# Mutations in a minibinder against TsaE

The target is TsaE, a tRNA threonylcarbamoyladenosine biosynthesis protein from Peptostreptococcaceae. Its site is a stretch of helix and loop where acidic side chains flank a patch of glycines and hydrophobic residues.

Target sequence: MKLIGENGTYKFGKIISKNINQGVVVALIGDLGSGKTTLAKSIIKNMIDIDDVPSPTFNIVNEYNKDNITIYHFDLYRLEDEGELFGIGFDDYISNKKAIIIIEWADKFIDLLPKNYIKINFEKSLDCRYVDIVNIGEKYKDVVDKISSQVKEYNFV

Starting binder, 68 residues: SLARRVAIILEFFADAAEFAAQNGLDVGDFYTLVELPDGGVKLQPNPPKPNIAEFRERLREFRERKRQ

The binder's first helix covers target E82 through G87, its strands meet target G87, I88, G89 and D92, and its second helix presents arginines to target E80, D81 and E84. Each trial adds a mutation to the reference, the best design so far, and is compared with it. All structures and binding effects here are computed, and only experiments could confirm them.

## Trial 1: I9V

I9V is predicted to diminish binding greatly. In the first helix, I9 rests against target F86, whereas the valine variant cannot be placed reliably on the target. Valine is one carbon smaller and may fall short of the ring.

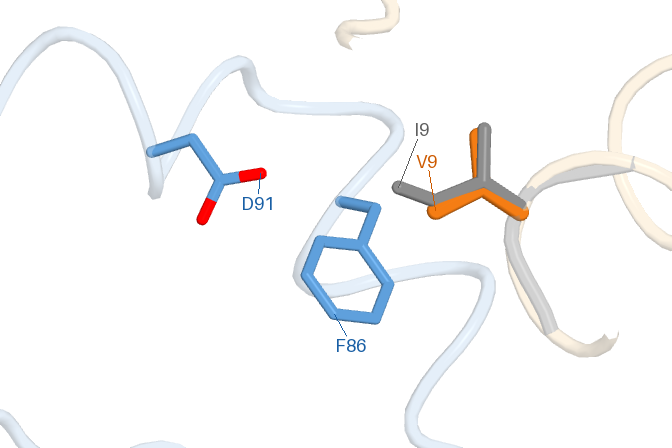
I9V overlaid on the earlier design's pose near target F86 and D91, with the old side chain gray, the new one orange and target residues blue. Each close-up shows one of several predicted models, with close polar atoms joined by dashes; the text goes by what most predictions agree on, which may be fewer bonds.

## Trial 2: R5F

R5F is far inferior by the score. R5, also in the first helix, lies against target F86 and forms a salt bridge with target D91. Phenylalanine offers a nonpolar surface but no charge, which may explain why no dependable binding mode emerges.

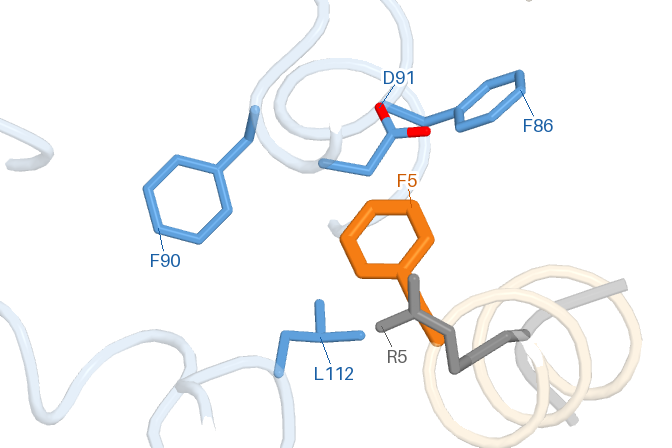
R5F with target F86, F90, D91 and L112.

## Trial 3: R63H

Predicted affinity is much lower with R63H. R63 reaches from the second helix to pair with target D81; with histidine, the binder's placement is uncertain. Shorter and mostly neutral, histidine is probably a poor partner for that carboxylate.

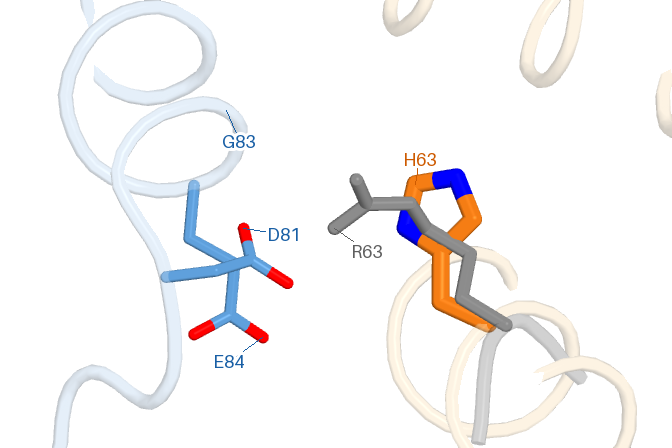
R63H with target D81, G83 and E84.

## Trial 4: F12N

The predicted effect of F12N is strongly negative. F12, in the first helix, lies across target G83, E84 and G87, where the glycines leave backbone accessible to a flat ring. Small, polar asparagine likely cannot cover this surface, and the variant yields no convincing complex.

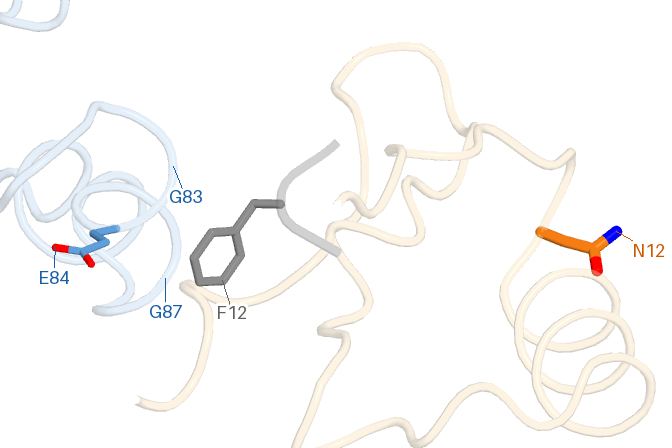
F12N overlaid on the earlier design's pose, with target G83, E84 and G87.

## Trial 5: R56I

R56I is predicted to boost binding greatly and becomes the reference. Arginine at this second-helix position contacts only target I88, while isoleucine fits against target E84, G87 and I88. A compact hydrophobic side chain seems to suit this patch better than a long, charged one. Elsewhere, binder K49 gains a salt bridge to target E63 and contact with target Y93, while binder R60 loses its packing against target E84.

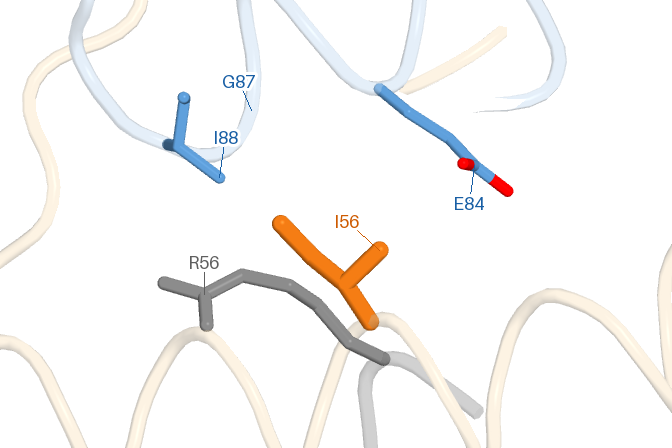
R56I with target E84, G87 and I88.

## Trial 6: F12H

With F12H, predicted affinity is far lower than for the new reference. Histidine still touches target G83 and G87 and adds a hydrogen bond to the G83 backbone, but loses target E84. Binder K49 also releases target E63 and Y93. The hydrogen bond apparently cannot make up for a smaller, more polar ring.

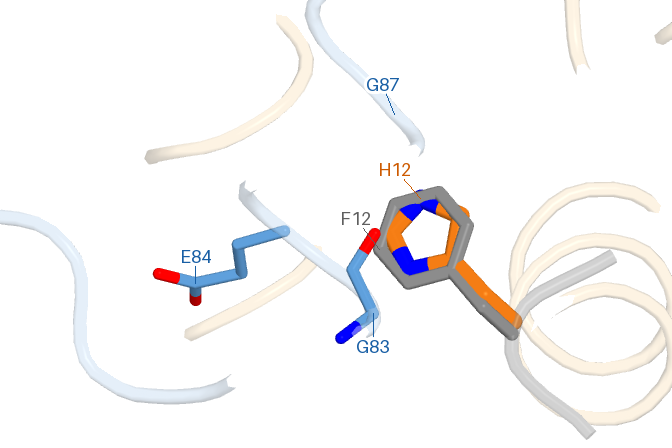
F12H with target G83, E84 and G87.

## Trial 7: F12N

F12N, now alongside R56I, is again far inferior by the score. Without the ring over target G83, E84 and G87, the binder has no well-defined placement. Binder I56 touches part of the same patch but does not appear to compensate.

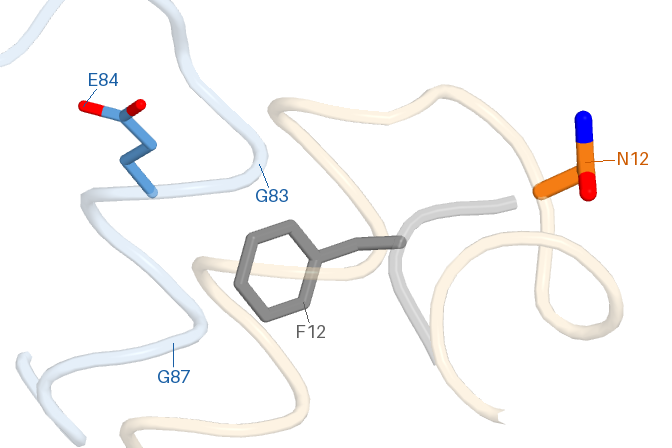
F12N superimposed on the earlier design's pose beside target G83, E84 and G87.

## Trial 8: Y31S

Y31S has a large negative predicted effect. In the reference, Y31 extends from the first strand to cover target G87 and hydrogen-bond to its backbone. Serine keeps a hydroxyl but is probably too short for either role, and the modelled complex becomes unreliable.

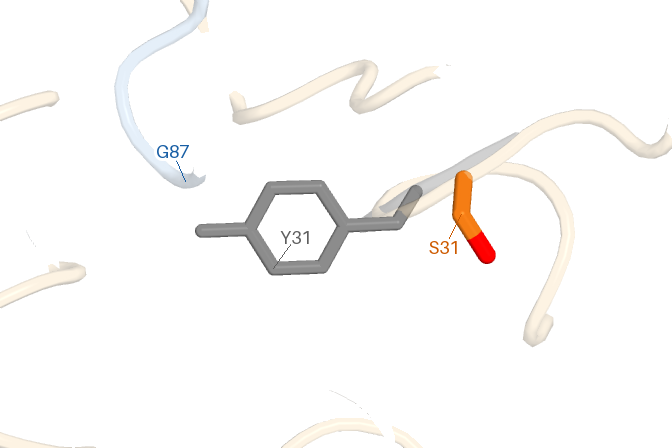
Y31S with target G87.

## Trial 9: N51Q

N51Q is superior by the score and joins R56I in the reference. Neither side chain at this second-helix position makes a lasting contact with the target, so the contacts do not explain the gain. Glutamine's greater preference for helices is one possibility.

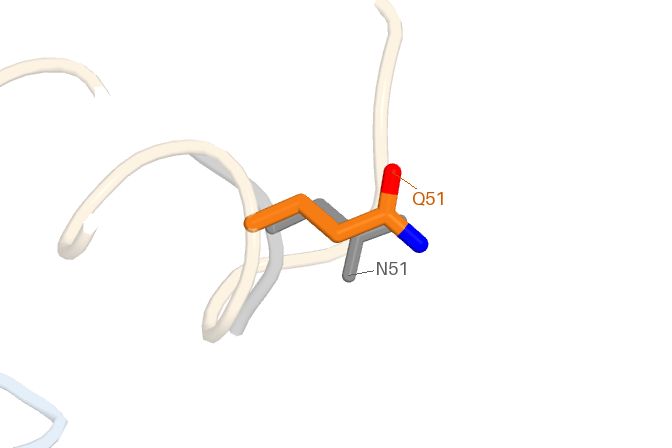
N51Q, with no target residue near enough to be drawn.

## Trial 10: F12Y

F12Y leaves predicted affinity about the same, so the reference keeps F12. Tyrosine covers target G83, E84 and G87 just as phenylalanine does, suggesting that the six-membered ring is what matters. The salt bridge from binder K49 to target E63 and the contact of binder I52 with target I88 disappear at no evident net cost.

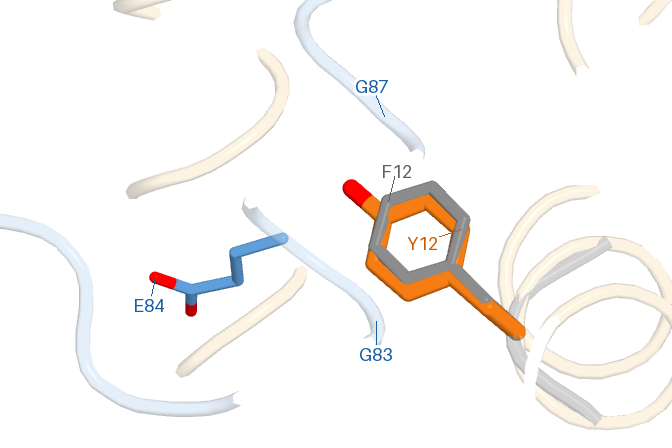
F12Y with target G83, E84 and G87.

## Trial 11: Y31R

Y31R is predicted to diminish binding sharply. Tyrosine's packing and hydrogen bond at target G87 give way to a complex too uncertain to interpret. Arginine has length and hydrogen-bond donors, so this result, together with serine's, points to a need for the rigid aromatic side chain.

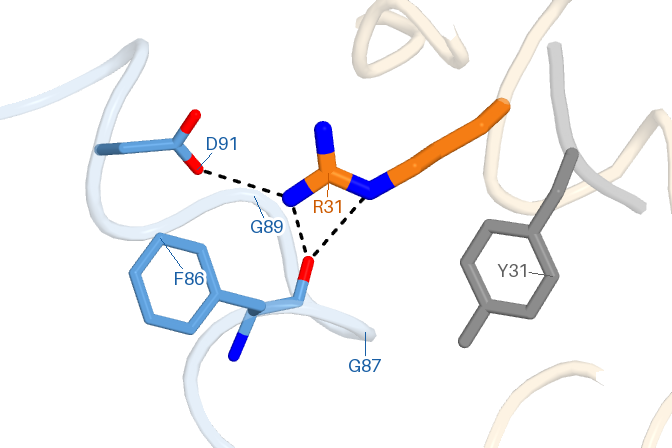
Y31R with target F86, G87, G89 and D91.

## Trial 12: I56P

By the score, I56P is far inferior. Isoleucine meets target E84, G87 and I88, while proline holds no consistent contact and may distort the second helix. Binder L43 gains target F86, but binder Y31 loses its hydrogen bond to target G87, and binder K42 and K49 stop packing against target D92 and V61, respectively.

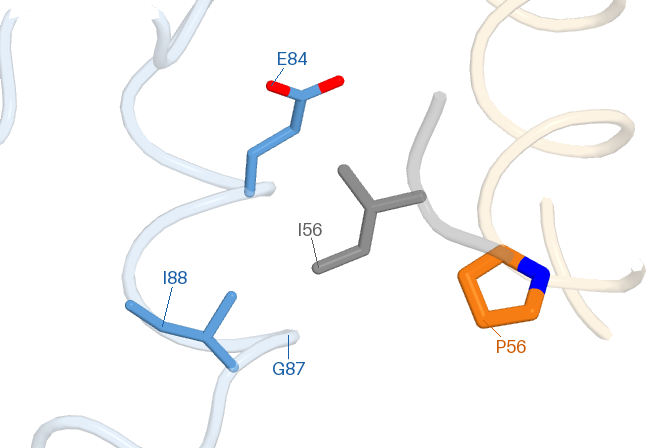
I56P with target E84, G87 and I88.

## Trial 13: A53L

Predicted affinity is higher with A53L, and the reference becomes N51Q+A53L+R56I. From the second helix, alanine only grazes target F58, N59 and I60, whereas leucine settles against N59. Its extra reach plausibly helps engage this edge of the site. Binder K49 trades its salt bridge with target E63 for a hydrogen bond to the backbone of target V61. Binder I52 loses its contact with target I88, and binder E57 its salt bridge with target R78.

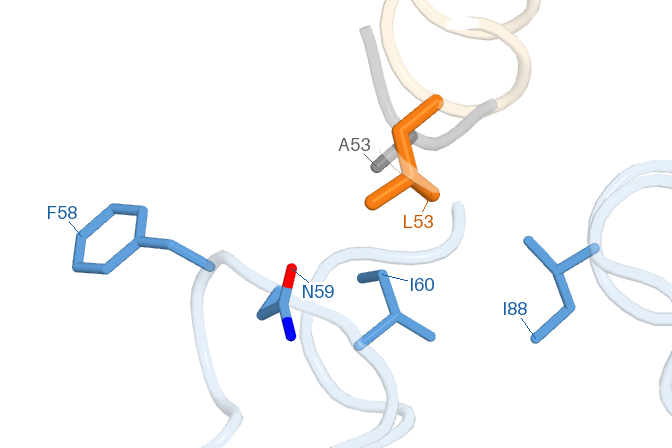
A53L with target F58, N59, I60 and I88.

## Trial 14: L53P

The predicted effect of L53P is negative. Proline retains target N59 and adds target I60, and binder I52 regains target I88. However, binder K49 loses its hydrogen bond to target V61, and binder R67 its salt bridge to target D81. Proline lacks a backbone NH, and strain in the helix may outweigh the added contacts.

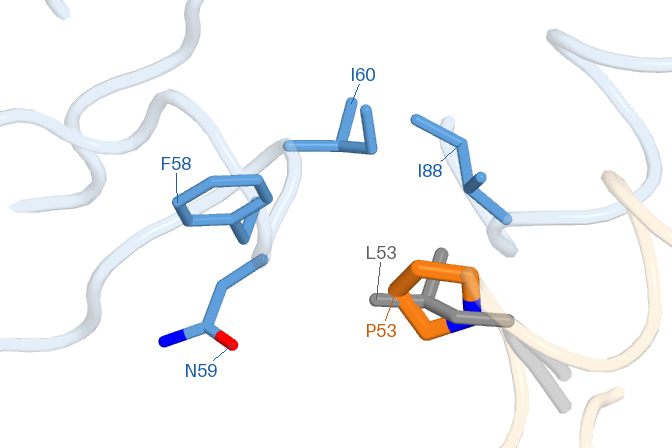
L53P with target F58, N59, I60 and I88.

## Trial 15: R60N

R60N is predicted to diminish binding. R60, in the second helix, hydrogen-bonds to the backbone of target R78, lies along target E80 and forms a salt bridge with target E84. Asparagine manages only a hydrogen bond to E84, and binder R67 loses its pairing with target D81. This acidic region seems to favor arginine's reach and charge.

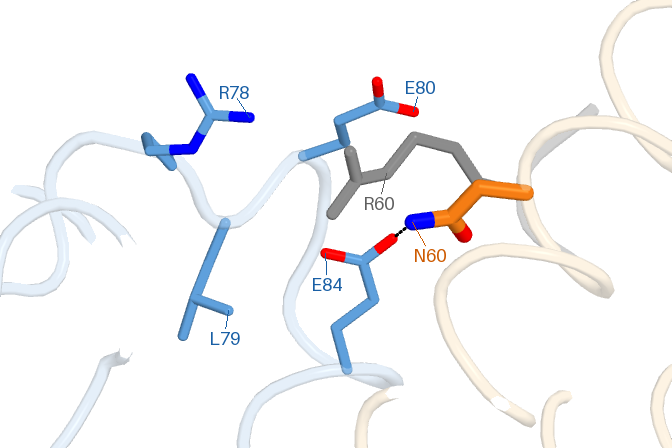
R60N with target R78, L79, E80 and E84.

## Trial 16: I9M

I9M is about level by the score and is not carried forward. Like isoleucine, methionine rests on target F86. Binder L43 also gains contact with that ring, while binder K42 stops packing against target D91. Taken with the valine result, this suggests that hydrophobic reach matters more here than exact shape.

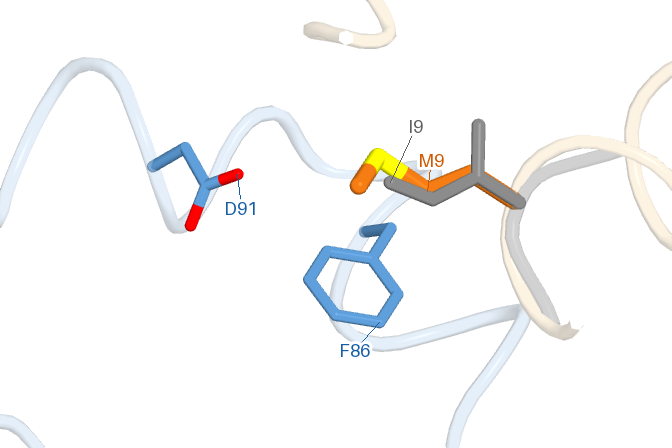
I9M with target F86 and D91.

## Trial 17: R63K

The predicted effect of R63K is neutral, and the reference retains R63. Lysine preserves the salt bridge to target D81, although binder R67 loses its own. Unlike histidine, lysine shares arginine's long reach and positive charge, which appear sufficient here.

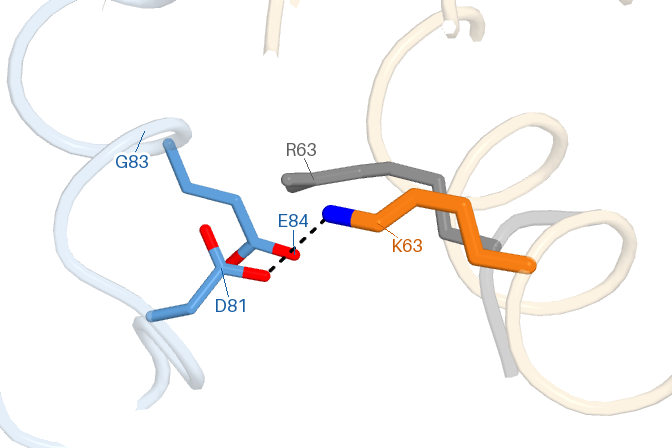
R63K with target D81, G83 and E84.

## Trial 18: I52G

I52G gives much lower predicted affinity. I52 only brushes target G87, and glycine makes no persistent contact. Binder K49 loses its hydrogen bond to target V61, while binder L43 gains target F86. These changes hardly explain so large a drop; flexible glycine may loosen the second helix or its packing within the binder.

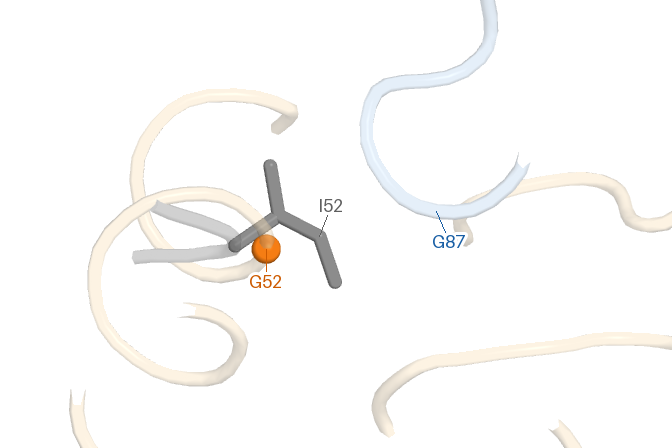
I52G with target G87.

## Final design: N51Q+A53L+R56I

The best design overall is N51Q+A53L+R56I, from trial 13. It is far superior to the start by the score, and its interface is predicted with confidence.

Final sequence: SLARRVAIILEFFADAAEFAAQNGLDVGDFYTLVELPDGGVKLQPNPPKPQILEFIERLREFRERKRQ

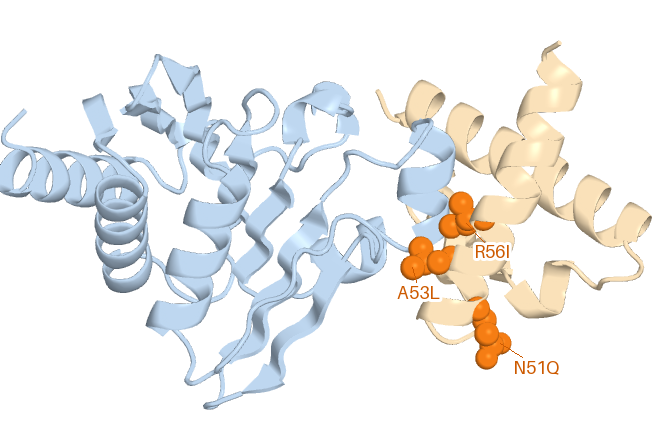
The whole final complex, with the target pale blue, the binder pale orange and the side chains of N51Q+A53L+R56I as orange spheres.

## What this target wants from a binder

The predictions favor close nonpolar cover of the target patch around G83, F86, G87 and I88. On the binder, that means phenylalanine or tyrosine at 12, tyrosine at 31, isoleucine at 56, and isoleucine or methionine at 9. Leucine at 53 extends the interface to target N59.

Around this patch, they favor long, positive side chains facing the target's acids: binder R5 for target D91, binder R60 for target E84, and arginine or lysine at binder position 63 for target D81. Binder Q51 and I52 are also preferred despite little direct contact, perhaps because they support the second helix.

The changes to avoid in the binder, according to these predictions, are shortening the side chain at 9, putting small or polar residues such as asparagine or histidine at 12, giving up the ring at 31, removing the charge at 5, 60 or 63, and introducing glycine at 52 or proline at 53 or 56.